# Mutating a minibinder against the ascorbate-specific PTS system EIIA component

The target was the ascorbate-specific PTS system EIIA component from Eubacteriales.

Target sequence: MLFKDIVDAKRCAFFNDAADWRDAIRKSCIPLKKTGCATADYEERIIQCVEEFGPYIVIVPGLAIPHSTKGSPGVTQTAIAFTKFEKPVSFDPADREKDATLFFTLAAVDDEKHLENMRQLFTILSDGQILEQLSHVKSEDDLLELDKALSRMPFV

Starting binder sequence: GEGESEEERRKRRIKEILKEVRPDILNLLEEFLENPPDEIEDFENEENMDKYVEEIIEKMDKIDDEDREEAKKKLKKKLKSVVQFIKQLV

Backbone model:
Amino acid sequence: MLFKDIVDAKRCAFFNDAADWRDAIRKSCIPLKKTGCATADYEERIIQCVEEFGPYIVIVPGLAIPHSTKGSPGVTQTAIAFTKFEKPVSFDPADREKDATLFFTLAAVDDEKHLENMRQLFTILSDGQILEQLSHVKSEDDLLELDKALSRMPFV
Amino acid sequence: GEGESEEERRKRRIKEILKEVRPDILNLLEEFLENPPDEIEDFENEENMDKYVEEIIEKMDKIDDEDREEAKKKLKKKLKSVVQFIKQLV
């Protein structure tokens, strides 16, 4: 469902590492930029927010959700992208709970699709088995296989 | 332990406490998203935040008294991050 939609939309990317968390955010926005959903203004806005407010984008260990407010500069379509780094990205050298390899980047210009994307994302955040399986994903094919496995689960 | 300082053991105990309360934190986040609050600034109020932190910690019968204040401090920091996450999302 979610992961198949991301792969079909060409909104995923895989990297070995990032130079720092700013580079990780820029890389996590590449799929949005390549598909016309956001420009470089958006990634810079996200970076500014993290500089100002701290790494609020890391809610659970291992997973970051780069985002800023609905209607942020540089956003033209509501979308979600997935980016994975093999090496952890450090957002706070004093706090390993702020390390991340999994990145879901949110962009929004409307309410309905944005809420749906957030609901699907929070199913992922709430399920340690899904997070564990994502930690082993290395390709689009792996992501598609995970989507098939989740599609067999009963409705919530 | 022998190969581990008391500070390192305490950090490990605190990490385990924060893992145990993660469902409460995620439920709060989900509730904010389902019913975006007009009053998220009221939730940021220091008294309300302290009260919520206390309620979460009190559900955990396993916390040694000496760890309680550090666990509350770290939980409060995490909840402030959740509030900032929501404010940037809406």
């Amino acid at each position: 469902m979610l992961f198949k939609d991301i792969v079909d939309a060409k909104r995923c990317a895989f990297f070995n590492d990032a130079a720092d968390w700013r580079d990780a955010i820029r890389k996590s926005c590449i799929p949005l930029k390549k598909t016309g959903c956001a420009t470089a203004d958006y990634e810079e806005r996200i970076i500014q927010c993290v500089e100002e407010f701290g790494p609020y984008i890391v809610i659970v260990p291992g997973l970051a959700i780069p985002h800023s407010t609905k209607g942020s500069p540089g956003v033209t379509q509501t979308a979600i992208a997935f980016t994975k780094f093999e090496k952890p990205v450090s957002f706070d050298p004093a706090d390993r709970e702020k390390d991340a390899t999994l990145f879901f980047t949110l962009a929004a210009v409307d309410d309905e699709k944005h809420l749906e994307n957030m609901r699907q994302l929070f199913t992922i955040l709430s399920d340690g088995q899904i997070l564990e399986q994502l930690s082993h994903v290395k390709s689009e094919d792996d992501l598609l296989e995970l989507d098939k496995a989740l599609s067999r689960m009963p409705f919530v | 332990g022998e190969g581990e300082s008391e500070e390192e053991r305490r950090k490990r105990r605190i990490k385990e406490i924060l893992k145990e309360v993660r469902p409460d934190i995620l439920n709060l986040l989900e509730e904010f998203l389902e019913n975006p609050p007009d009053e998220i600034e009221d939730f940021e109020n220091e008294e309300n935040m302290d009260k919520y932190v206390e309620e979460i910690i009190e559900k955990m019968d396993k916390i040694d008294d000496e760890d309680r204040e550090e666990a509350k401090k770290k939980l409060k920091k995490k909840l402030k991050s959740v509030v900032q996450f929501i404010k940037q999302l809406v």

All structures and effects on binding came from a model's predictions, and none was measured.

## Trial 1: I57V+K62P+L89A

I57V+K62P+L89A reduced predicted binding relative to the starting design. Binder positions 57, in helix 3, and 62, in a loop, had no consistent contact with the target before or after. In helix 4, L89 had rested against target H67 and M118. Alanine kept the M118 contact and a backbone hydrogen bond to target H114, but no longer reached H67.

Elsewhere, binder K77 and S81 gained polar contacts, while binder L26 lost target L125 and binder K78 lost its hydrogen bond to the backbone of target I59. No single mutation could be blamed, and the starting design remained the running best.

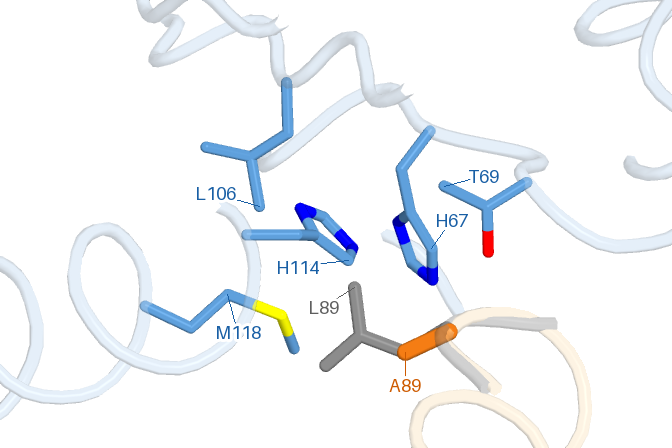
L89A is shown with target H67, H114 and M118, with the old side chain in gray, the new one in orange and target residues in blue. Throughout, dashed lines are the polar contacts of just the one model drawn; the discussion ignores those that don't recur across predictions.

## Trial 2: K15A+Q88V

With K15A+Q88V, predicted binding was essentially unchanged. Position 15 in binder helix 1 only grazed target E97, whether lysine or alanine. In helix 4, Q88 had lain against target F53 and Y56 and hydrogen bonded to target S68. Valine gave up that bond but kept the aromatic contacts and a main-chain hydrogen bond with target T69, and it added packing against H67 and S68. The extra packing may have offset the lost polar contact. Neither mutation was kept.

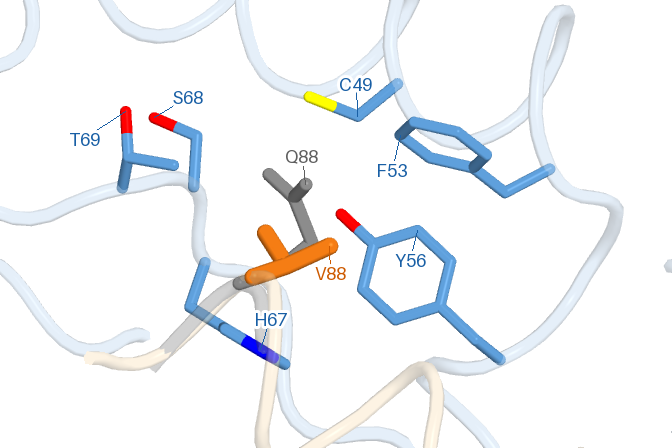
Q88V is shown with target F53, Y56, H67, S68 and T69.

## Trial 3: L29M+L89A+V90L

L29M+L89A+V90L scored above the starting design. In binder helix 1, L29 had touched target F122, and the longer, more flexible methionine reached target I59 as well. Neighbouring binder E30 also came against F122. A89 again lost target H67 while keeping H114 and M118, and the binder's terminal residue 90 stayed at the fringe, near target K70.

L89A had now appeared in both a loss and a gain, so its own effect was unclear. The wider hydrophobic reach of M29 was a plausible contributor, though it was not tested alone. All three mutations were carried forward in the new running best.

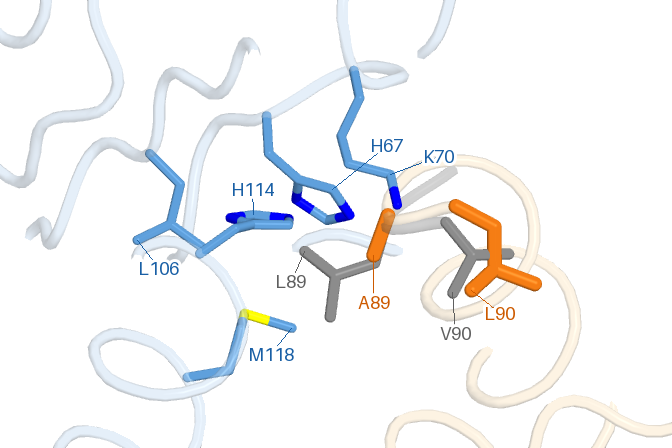
L89A and V90L are shown with target H67, K70, H114 and M118.

## Trial 4: L26F

Computed binding went down with L26F. The leucine in binder helix 1 had sat against target L125 and S126, whereas phenylalanine found no lasting contact and the binder shifted on the target. Binder R22 lost target V60 and P61, and binder M29 lost target I59, although binder V21 picked up target F122. Both side chains are hydrophobic, so the likely problem was shape: a broad, rigid ring may not have fitted where leucine did. The mutation was dropped.

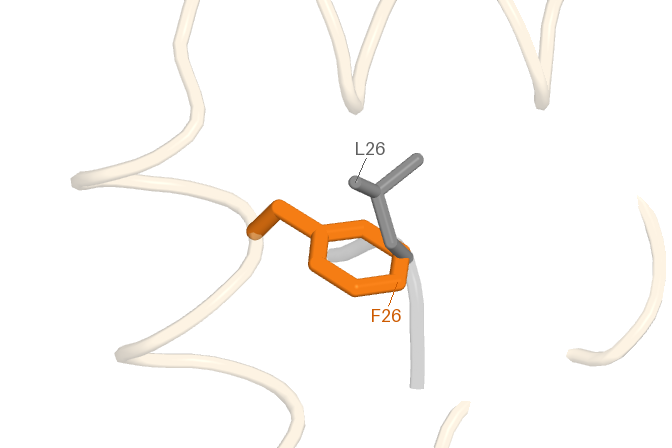
L26F is shown with the old binder laid onto the new pose and no target residue near enough to be drawn.

## Trial 5: K78F+F85D

K78F+F85D was predicted to impair binding severely. The variant could not be placed reliably on the target, so only the old contacts of these helix 4 residues offered clues. F85 had nestled among target Y56, I59, I65, H67 and M118, and K78 had hydrogen bonded to the backbone of I59.

Aspartate at 85 would put a charge in largely nonpolar surroundings, where shedding water is costly, and phenylalanine at 78 has no side-chain hydrogen bond donor. Either could have done the damage, and neither was kept.

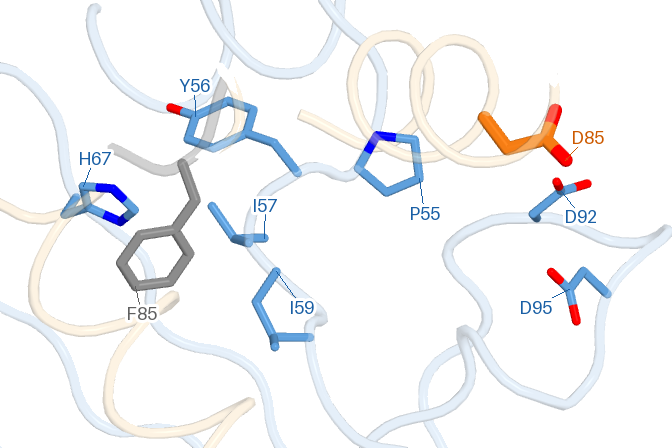
F85D is shown laid onto the earlier design's pose, with target Y56, I57, I59 and H67.

## Trial 6: Q84I+F85I

Q84I+F85I scored far below the running best, and the model found no convincing arrangement for the complex. In binder helix 4, Q84 had leaned on target F53 and Y56, next to the site filled by binder F85. Isoleucine preserved hydrophobicity at 85, but lacks the reach and flat face of a ring. It also branches close to the backbone, so two in a row may have suited the helix poorly. The two effects could not be separated, and the running best stood.

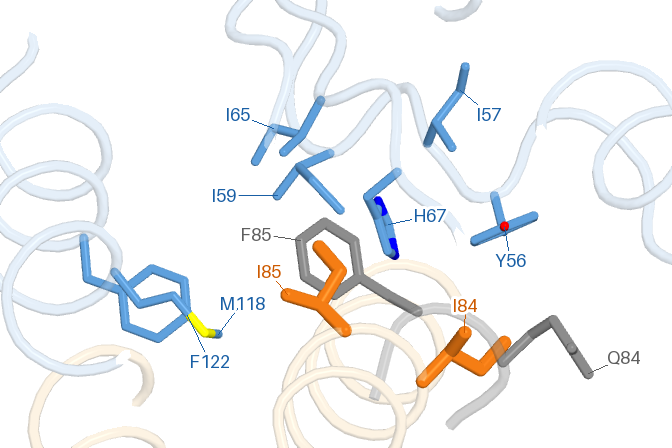
Q84I and F85I are shown with target Y56, I59, I65, H67, M118 and F122.

## Trial 7: R22V+F85Y+L90F

Predicted binding was greatly reduced by R22V+F85Y+L90F. In binder helix 1, valine at 22 kept target V60 but lost target P61. Binder Y85 retained the packing partners of phenylalanine, added target I57 and F122, and hydrogen bonded to the backbone of target I65, while the backbone bond to target H67 disappeared. At the binder's end, F90 met target L115.

Meanwhile, binder K78, Q88 and A89 lost their hydrogen bonds to target I59, S68 and H114, respectively. Accommodating the larger residues may have disturbed the seating of helix 4, and shortening residue 22 may also have mattered. New local contacts had not made a better interface, and the variant was set aside.

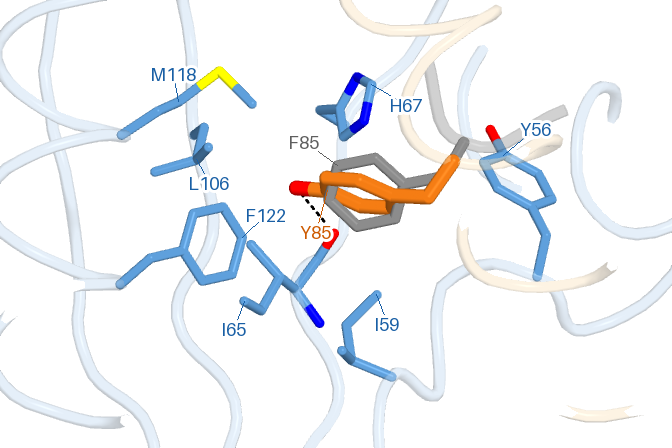
F85Y is shown with target Y56, I59, I65, H67, M118 and F122.

## Trial 8: K78Q+Q84R

K78Q+Q84R was predicted to stabilize the complex. In binder helix 4, K78 had bonded to the backbone of target I59, but its positive charge lay close to target K98. Neutral glutamine kept the I59 bond and added hydrogen bonds to the backbone of target V58 and to K98 itself. An amide can both donate and accept hydrogen bonds, which probably suited this spot better than a charge.

Binder R84 lay against target F53 and Y56, as glutamine had. Binder R22 gained contact with target L131 and a bond to the backbone of target P61, while a few contacts were lost, including the bond from binder Q88 to target S68. Relief of repulsion was an attractive explanation, but R84 may have contributed too. Both mutations entered the running best.

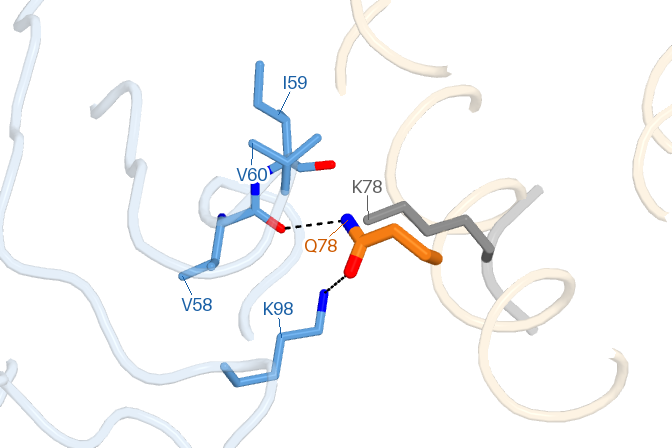
K78Q is shown with target V58, I59, V60 and K98.

## Trial 9: L26F

Made on the updated running best, L26F sent computed binding sharply down. Here binder L26 had been surrounded by target I59, V60, F122, L125 and S126, and with phenylalanine no reliable binding geometry emerged. As in trial 4, this was the only mutation, which strengthened the inference that the site had room for leucine but not for an aromatic ring. Leucine stayed.

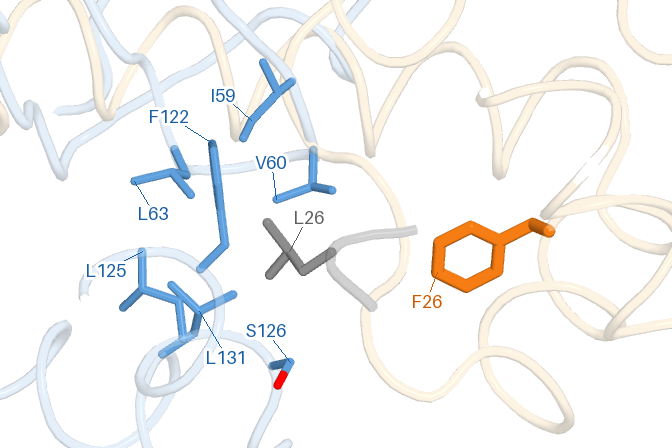
L26F is shown laid onto the earlier design's pose, with target I59, V60, F122, L125 and S126.

## Trial 10: L26F+D64S+K72E

L26F+D64S+K72E was predicted to destabilize the complex greatly, and the binder's placement was again uncertain. Binder D64, in a loop, and K72, in helix 4, had made no persistent contact with the target. Since L26F alone had caused a similar loss on the same design, it was the probable cause, and the two mutations away from the interface did not rescue it. None was retained.

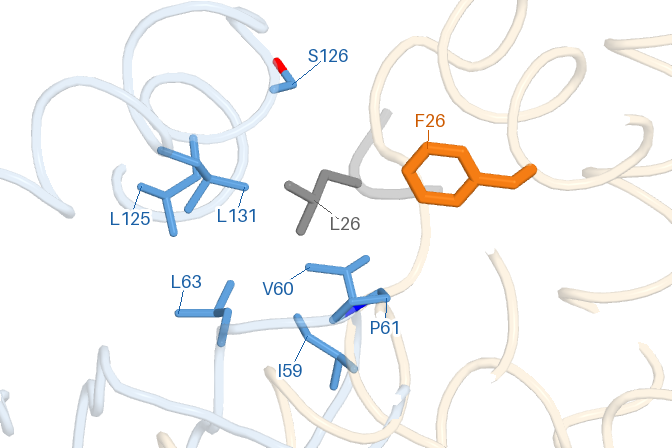
L26F is shown superimposed on the earlier design's pose, with target I59, V60, P61, L125, S126 and L131.

## Trial 11: R22Y+N27H

R22Y+N27H, both in binder helix 1, scored below the running best. R22 had stretched along target V60, P61 and L131 and hydrogen bonded to the P61 backbone. Tyrosine kept V60 and P61 but lost L131 and the bond. Binder position 27 only brushed target S126 in either form.

The contacts therefore pointed toward position 22, without proving it responsible. Arginine offers a flexible nonpolar stalk ending in hydrogen bond donors, a combination that a stiff ring may have been unable to match. The running best did not change.

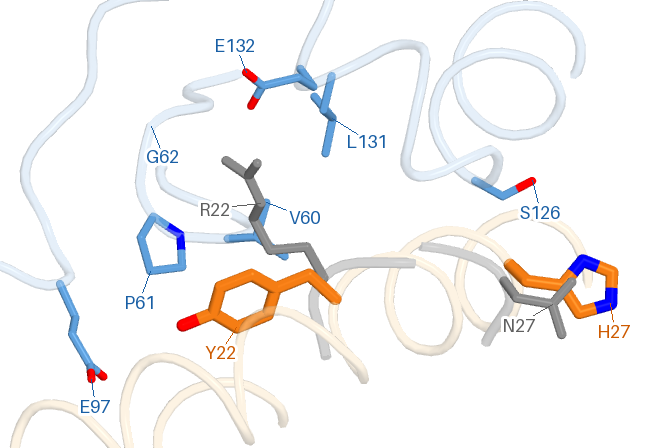
R22Y and N27H are shown with target V60, P61, S126 and L131.

## Trial 12: P23Y+K74M

Predicted binding was reduced with P23Y+K74M. In binder helix 1, P23 had touched target G128, whereas tyrosine lay against target S126. In helix 4, K74 had formed a salt bridge with target E97, and methionine still touched that glutamate but could not pair with its charge. Binder M29 also lost target I59. The missing salt bridge was a plausible cost, as was a disturbance of helix 1 by the bulky tyrosine. Both mutations were discarded.

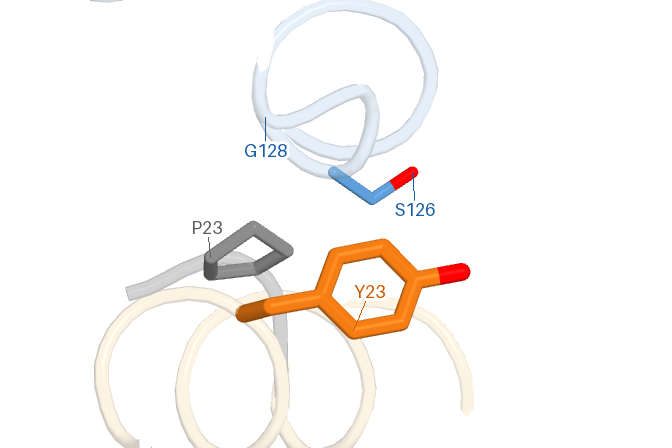
P23Y is shown with target S126 and G128.

## Trial 13: E30L

E30L improved predicted binding. The glutamate in binder helix 1 had touched and hydrogen bonded to target T123. Leucine gave up the bond but spread across target R119, F122 and T123, although binder L26 lost its contact with target V60.

As the only mutation, E30L could be credited with the gain. It probably extended the hydrophobic face formed by binder L26, M29 and L33, covering the F122 ring and the nonpolar portions of R119 and T123. It was carried forward into the running best.

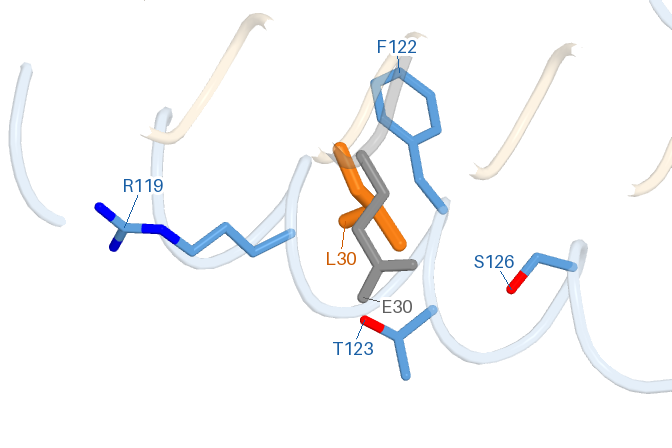
E30L is shown with target R119, F122, T123 and S126.

## Trial 14: V21L+R22Q+R84M

V21L+R22Q+R84M was predicted to impair binding. Position 21 in binder helix 1 had no regular target partner with either residue. Next to it, Q22 kept target V60 and the hydrogen bond to the P61 backbone, but lost packing against target P61 and L131. In helix 4, M84 contacted target F53 and Y56 just as arginine had.

The shorter reach at 22 fitted the pattern of trial 11, though removing the charged group at 84 could also have mattered. The running best was retained.

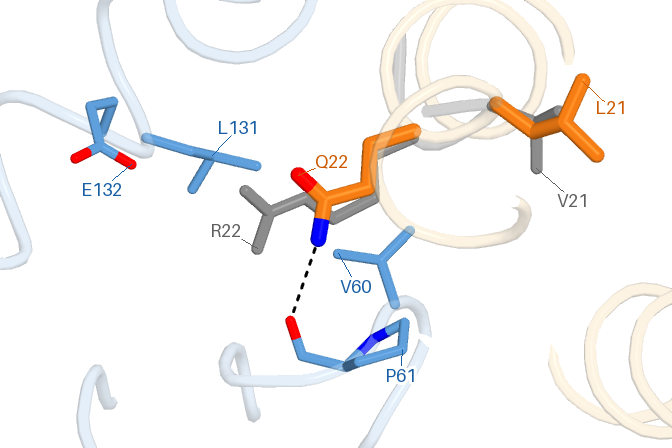
V21L and R22Q are shown with target V60, P61, L131 and E132.

## Trial 15: K74R

K74R left predicted binding about the same. At this position in binder helix 4, both lysine and arginine formed salt bridges with target D95 and E97. Packing against E97 was lost, and binder V82 replaced binder Q78 in packing against target I59. Together with trial 12, this suggested that a positive charge mattered more than which side chain supplied it. The mutation was not adopted.

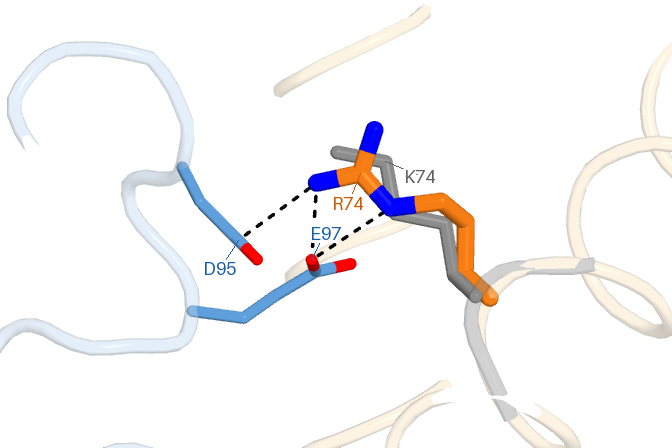
K74R is shown with target D95 and E97.

## The final design: L29M+E30L+K78Q+Q84R+L89A+V90L

The best design overall came from trial 13 and included the mutations kept in trials 3 and 8. It scored far above the starting design, and its interface was predicted with confidence.

Final binder sequence: GEGESEEERRKRRIKEILKEVRPDILNLMLEFLENPPDEIEDFENEENMDKYVEEIIEKMDKIDDEDREEAKKKLKKQLKSVVRFIKQAL

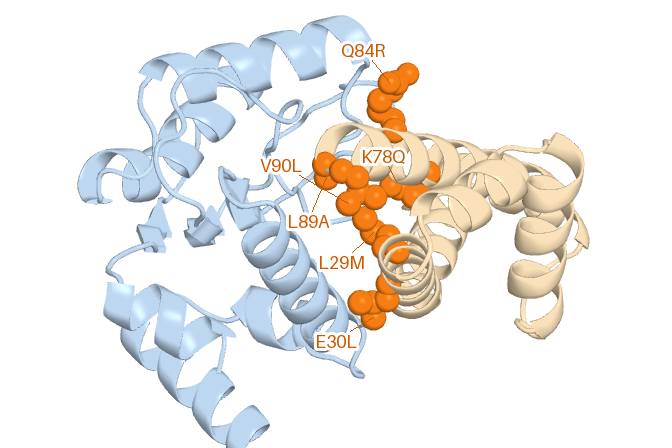
The whole final complex is shown with the target in pale blue, the binder in pale orange and the side chains that differ from the start as orange spheres.

## What this target wanted from a binder

On binder helix 1, the predictions favored an aliphatic face of L26, M29, L30 and L33, set mainly against the target's helical surface from M118 to S126. The clearest evidence came from single mutations: leucine was preferred to glutamate at 30 and to phenylalanine at 26. Long polar residues flanked this face, with binder R22 reaching target V60, P61 and L131, and binder E34 pairing with target R119.

On helix 4, the favored designs had phenylalanine at 85 among target Y56, I59, I65 and F122, while binder R84 and Q88 covered target F53 and Y56. They placed a neutral hydrogen-bonding residue at 78, beside the backbone of target V58 and I59, and a positive residue at 74, facing target D95 and E97. Binder positions 88 and 89 appeared more tolerant of smaller side chains.

The predictions argued most directly against phenylalanine at binder position 26. They also discouraged replacing binder F85, even with isoleucine or tyrosine, replacing R22, removing the charge at 74, or leaving a positive charge at 78 near target K98, although these lessons rested on variants with several mutations.